Designing a minibinder for a Zobellia GIN domain protein

A tyrosine, set between a methionine and a lysine, marks one strand of the binding site on the target, a GIN domain-containing protein from Zobellia roscoffensis. All structures and binding outcomes here are computed, not measured.

Target sequence: MRTDLGNVKMYKNATAILEGTTYELYANLFENSKLKSEKLEAEAVYLTIEESATADVHPTKTIQLTSSGSARTHLYGEAKVEILDFLDTSELHKEK

Starting binder, 83 residues: QPPARLRARFPRSPDAPEDDYSYVNIEVSSPRARRSLERSARRIEAERRRNPDGPDRNVIEIKDGGSSIRLTLEGNAILELLD

This is the structural model for those sequences.
């Protein structure tokens, strides 16, 4: 099993900042949570983001995105993007 | 061995009810990452005892060979190691 963060699940108004490097990042963001991980280089990102949550992520190889509600995702880096769901008024913004 | 889980809770006010918390659940899956997580939690707790008016953020380091993650949790988060 790869050594990584495993899962990050965020609720309500939580804010977290991630920095460093990892192989995989699994993240689930709900309500009004904010994940600031543009300085965490993850080879593969698996992100589910809902409601009014926001995420800054920096996948280096791949990102798999499930996005709904009014959630906002900001992508850093040049990874391959796979959209599983992109619903409602949610947004995806390419930053670099 | 089951994944170690850290919960960081952020109360709205000093006497907020338990269901009025913001929170982050974090799972790690290796023994080395688990020890790293536990070491960080103990360090934060020790710092709080030494300086009760200390910093308003919690820095947790999770390291295991090829991965190095620094997690910063803003506010005076209440840290619980589960399992």

The binder's strand 2 pairs through backbone hydrogen bonds with target N7, K9 and Y11, and its strand 4 with target I17, E19 and T21. Every mutation is in the binder. Each mutant is made from, and compared with, the working design, meaning the best so far.

1. Would S22K/E27V outcompete the starting design for the target? Result: No, it is predicted to lose by a wide margin. On strand 2, binder S22 hydrogen-bonds to the backbone of target N13, and binder E27 to target N7. Lysine may be too long for the first role, and valine has no polar side chain for the second, but their effects cannot be separated.

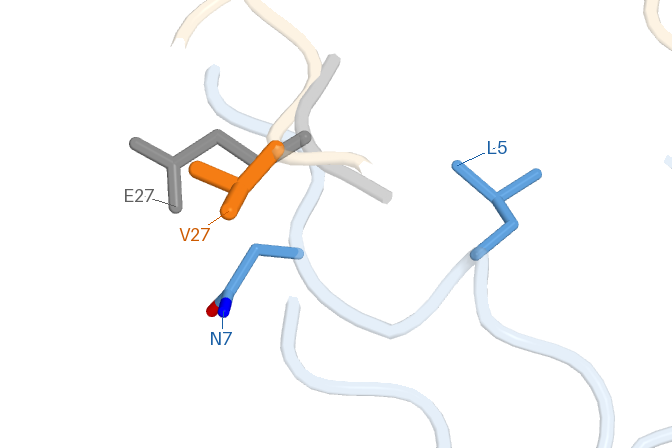
E27V beside target L5 and N7, with the old side chain gray, the new one orange and target residues blue. Only one of the repeated predictions is pictured each time, with dashes for its possible hydrogen bonds; the text counts only contacts that most of the models share.

2. Is R70K/L71T a better binder, a worse one, or equivalent? Result: Worse, by prediction. On strand 4, binder R70 forms a salt bridge with target E19, and binder L71 rests against target L18. The mutant has no reliable bound model. Lysine keeps the charge with less reach, and threonine offers less nonpolar surface, so either could be responsible.

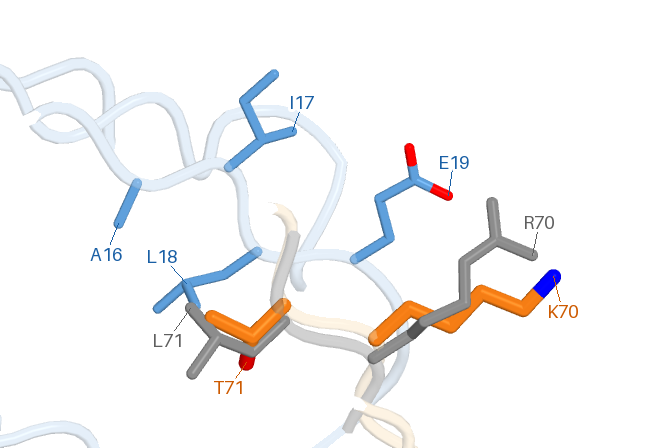
R70K/L71T with target A16, I17, L18 and E19.

3. Does I69N lose affinity for the target? Result: Yes, predicted affinity falls. Binder I69, on strand 4, lies against target L5 and T22. The asparagine's placement is uncertain, but a polar amide probably suits this largely nonpolar contact poorly.

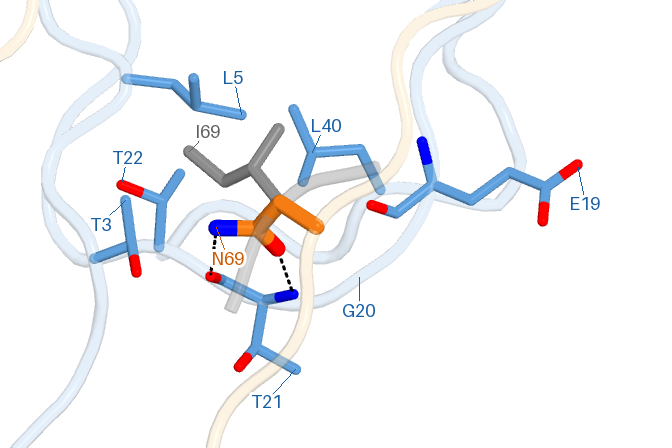
I69N among target residues including L5, T22 and L40.

4. Does R70Y bind less or more avidly than the working design? Result: Less avidly, as modelled. Tyrosine cannot reproduce arginine's salt bridge to target E19. That is a plausible cause, though no dependable structure of the mutant complex confirms it.

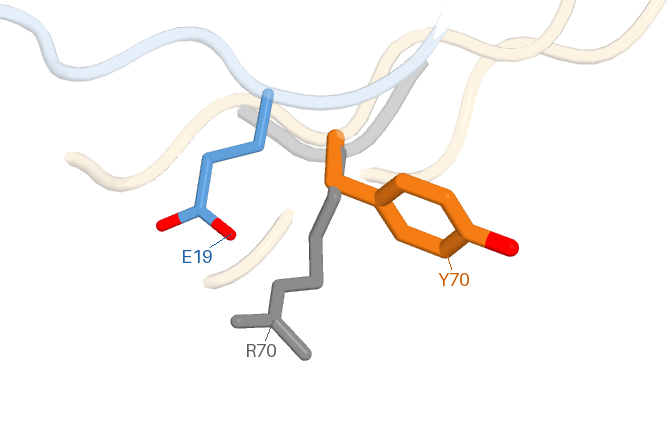
R70Y beside target E19.

5. Does I69F retain, exceed or fall short of the working design's binding? Result: It is expected to fall short. Phenylalanine is hydrophobic, so that property alone seems insufficient beside target L5 and T22. Its rigid ring may fit badly, although its position is unresolved.

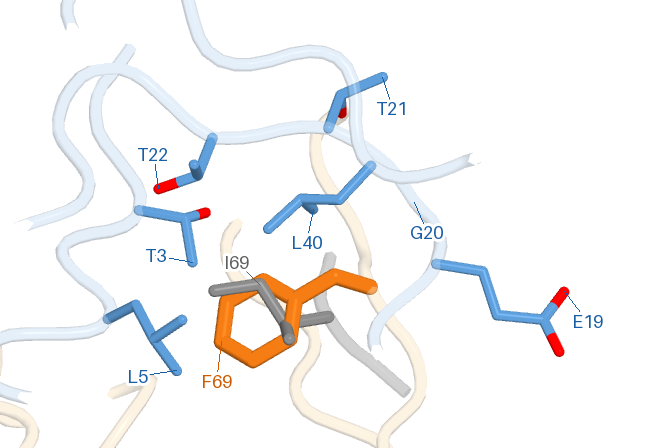
I69F with nearby target residues, including L5, T22 and L40.

6. Would L73H outcompete the working design? Result: No, it is predicted to bind far more weakly. Binder L73 ends strand 4, against target A16. The mutant cannot be placed reliably, but a polar ring is probably a poor partner for alanine's methyl group.

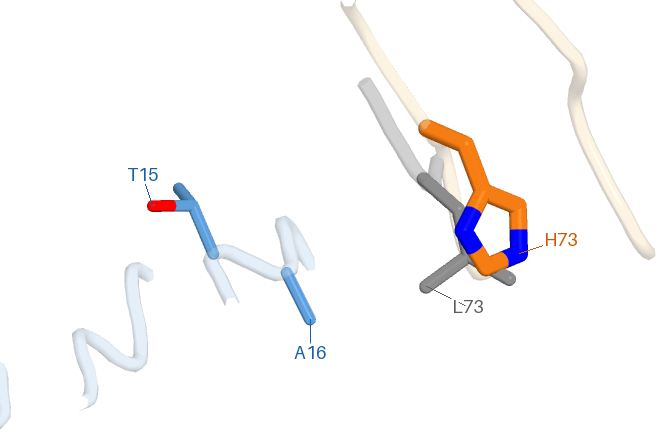
L73H laid onto the earlier design's pose, near target T15 and A16.

7. Is D20N better, worse or equivalent? Result: It is a worse binder in the calculation. Binder D20, in a loop, only grazes target K12. Removing its negative charge may weaken attraction to that lysine, but so faint a contact does not settle the cause.

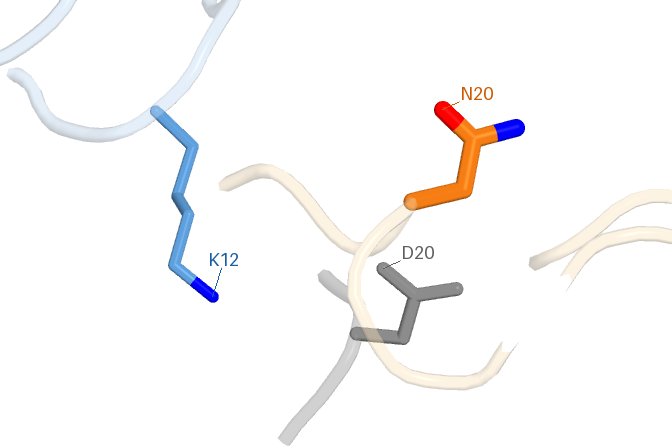
D20N overlaid on the earlier design's pose, with target K12.

8. Does N25E/T72S lose affinity? Result: No, it gains predicted affinity and becomes the working design. The two positions keep their backbone bonds to target K9 and I17 respectively, though serine gives up threonine's packing against I17. Binder R12 gains a hydrogen bond to target N13, while binder D19 and I26 lose contacts with target K12 and L5. Glutamate might favor the positive K9, but no salt bridge appears, and neither mutation can be credited alone.

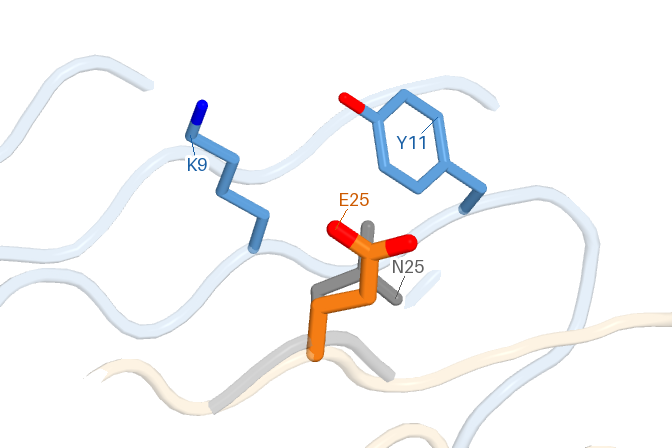
N25E beside target K9 and Y11.

9. Does Y23M bind less or more avidly? Result: More avidly, by prediction, and it is carried forward. Like the tyrosine it replaces on strand 2, methionine pairs with the backbone of target Y11 and packs against that residue. The binder's D19 and I26 contacts return, and its R12 bond goes. A flexible side chain may sit more easily beside Y11 than a second ring does.

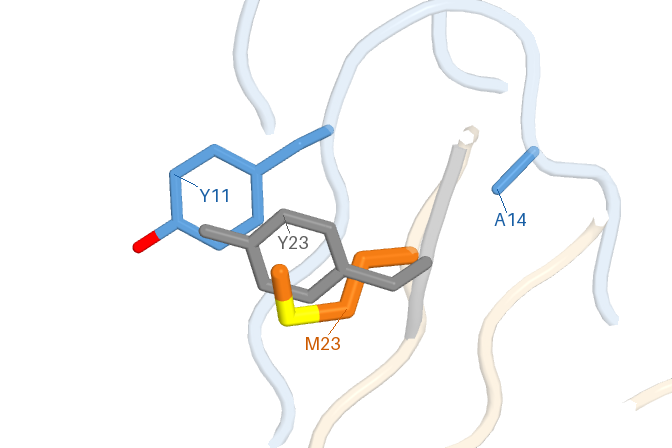
Y23M with target Y11 and A14.

10. Does E27Y/L73Q retain, exceed or fall short of the working design's binding? Result: Its computed binding falls far short. Binder E27 pairs with the backbone of target G6 and N7, and binder L73 touches target A16; the new contacts are uncertain. Glutamine, like histidine earlier, makes position 73 polar, but the bulky tyrosine may also contribute.

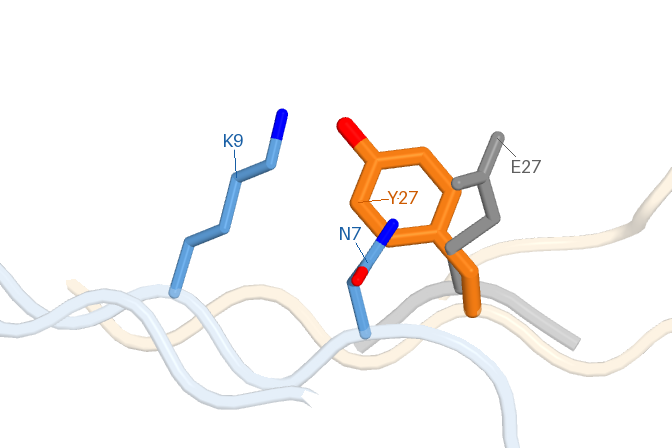
E27Y beside target N7 and K9.

11. Would L71I outcompete the working design? Result: Yes, it is predicted to, and the mutation is kept. Isoleucine preserves the packing against target L18. Binder E74 gains a backbone bond to target T15, while the binder's D19 and I26 contacts drop away again. Beta-branched side chains favor strands, so isoleucine may steady strand 4 while keeping the nonpolar bulk that threonine lacks.

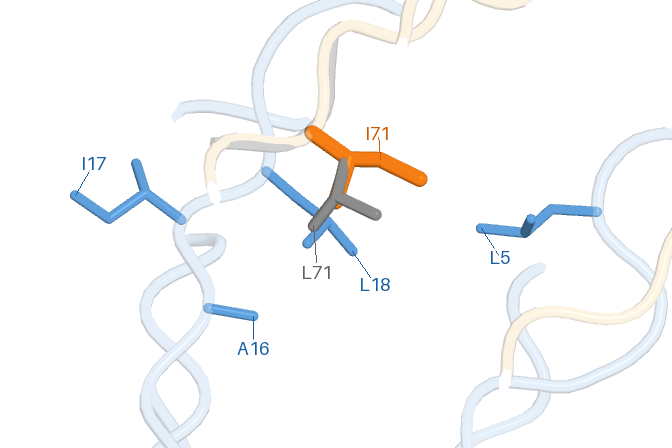
L71I with target L5, A16, I17 and L18.

12. Is A16E better, worse or equivalent? Result: Equivalent in predicted binding, so it is not adopted. Neither alanine nor glutamate at this binder loop position makes lasting contact with the target, which probably explains the tolerance.

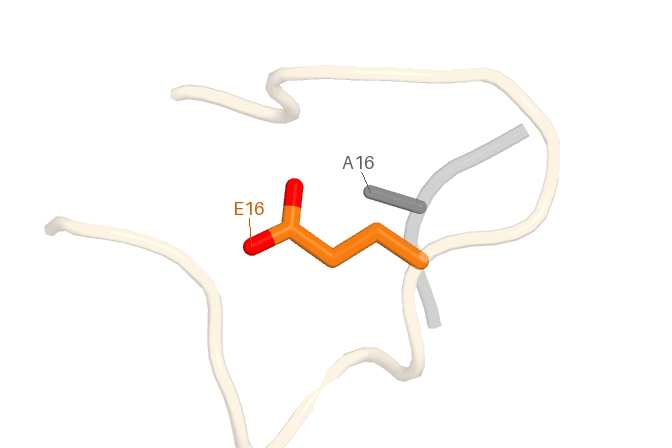
A16E, with no target residue close enough to draw.

13. Does E74S lose affinity? Result: Yes, the predicted loss is large. Binder E74, in the loop after strand 4, touches target T15 and pairs with its backbone. Serine holds neither contact, although binder D19 regains its bond to target K12. The longer side chain may help secure this end of the strand pairing.

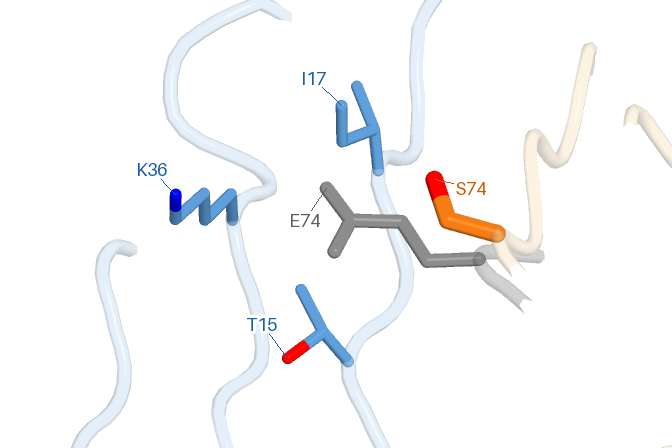
E74S near target T15, I17 and K36.

14. Does S67L bind less or more avidly? Result: Less avidly, as computed. Binder S67, on strand 4, hydrogen-bonds to target D4 and T22. Leucine still touches both and reaches target Y23, but loses the hydrogen bonds. These apparently matter more than the added packing and a new salt bridge between binder D20 and target K12.

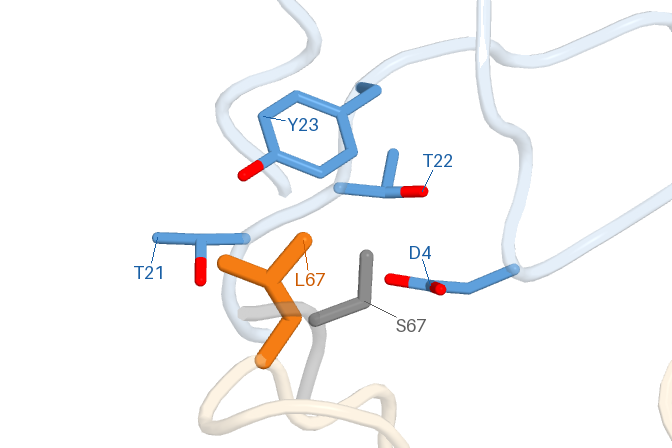
S67L among target D4, T21, T22 and Y23.

15. Does E27A/S72G retain, exceed or fall short of the working design's binding? Result: It is expected to fall short. Alanine keeps the backbone bond to target N7, but loses the packing there and the bond to target G6. Glycine still pairs with target I17, though its flexibility could loosen strand 4. Either mutation may account for the decline.

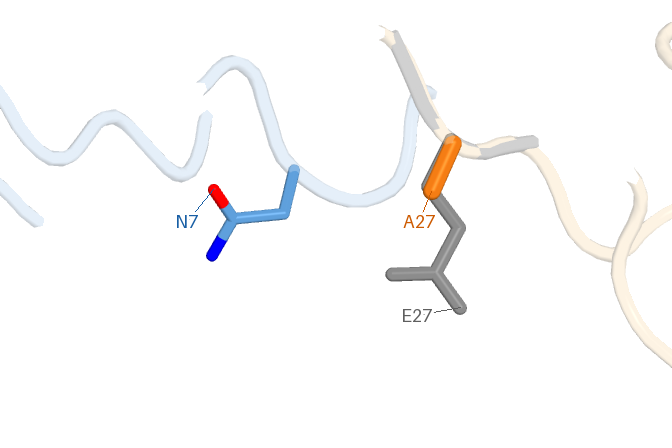
E27A beside target N7.

16. Would A16E/I69M outcompete the working design? Result: Plausibly not; they are predicted to be evenly matched, and neither mutation is kept. Binder position 16 still has no steady target contact, and methionine meets target L5, T22 and L40 just as isoleucine does. Since A16E alone is neutral, position 69 seems to accept a flexible nonpolar chain.

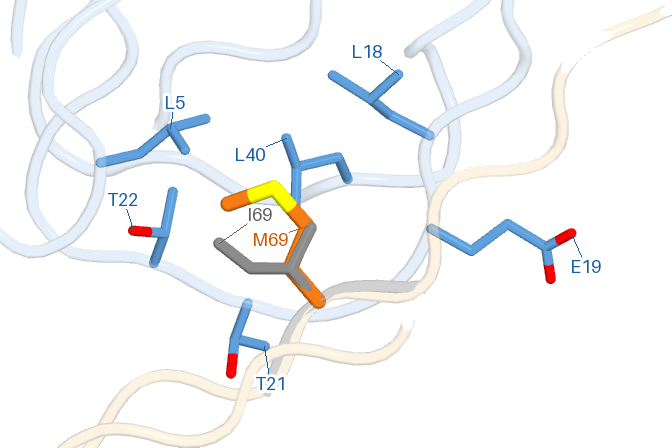
I69M among target residues including L5, T22 and L40.

17. Is M23A better, worse or equivalent? Result: Equivalent in modelled binding, so methionine stays. Alanine keeps both the backbone bond and the packing with target Y11, and binder D20 gains a salt bridge to target K12. The earlier benefit of Y23M may therefore owe more to removing tyrosine than to adding methionine.

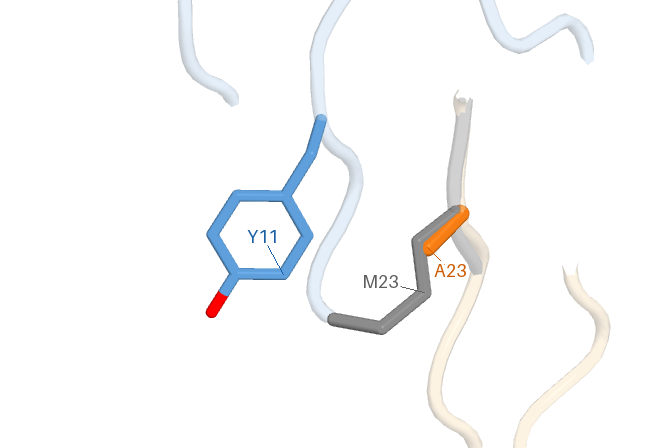
M23A beside target Y11.

The best design overall carries Y23M/N25E/L71I/T72S. It is predicted to bind far better than the starting design, and its interface is modelled with confidence.

Final sequence: QPPARLRARFPRSPDAPEDDYSMVEIEVSSPRARRSLERSARRIEAERRRNPDGPDRNVIEIKDGGSSIRISLEGNAILELLD

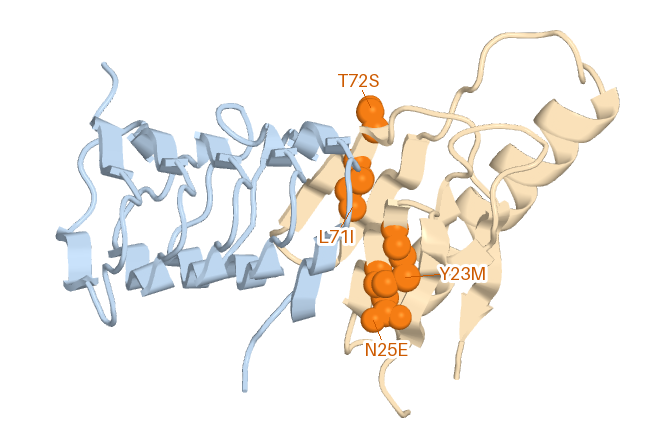
The final complex, with the target pale blue, the binder pale orange and side chains that differ from the start as orange spheres.

What does this target want from a binder? The predictions favor two strands paired with its backbone: binder positions 23 to 27 along target Y11 to G6, and binder positions 68 to 74 along target T21 to T15.

Along strand 4, they favor nonpolar, nonaromatic side chains: isoleucine or methionine at 69 against target L5, T22 and L40, isoleucine at 71 against target L18, and leucine at 73 against target A16. Flanking these, serine at 67 supplies hydrogen bonds and glutamate at 74 holds target T15. Arginine is preferred to tyrosine at 70, although its salt bridge is absent from the final model.

Along strand 2, they favor methionine or alanine at 23. Binder S22, E25 and E27 belong to the best design too, as does S72 on strand 4, but the evidence for these comes only from paired mutations.

The predictions argue against asparagine or phenylalanine at 69, a polar residue at 73, leucine at 67, serine at 74, and trading the binder's charged D20 for asparagine.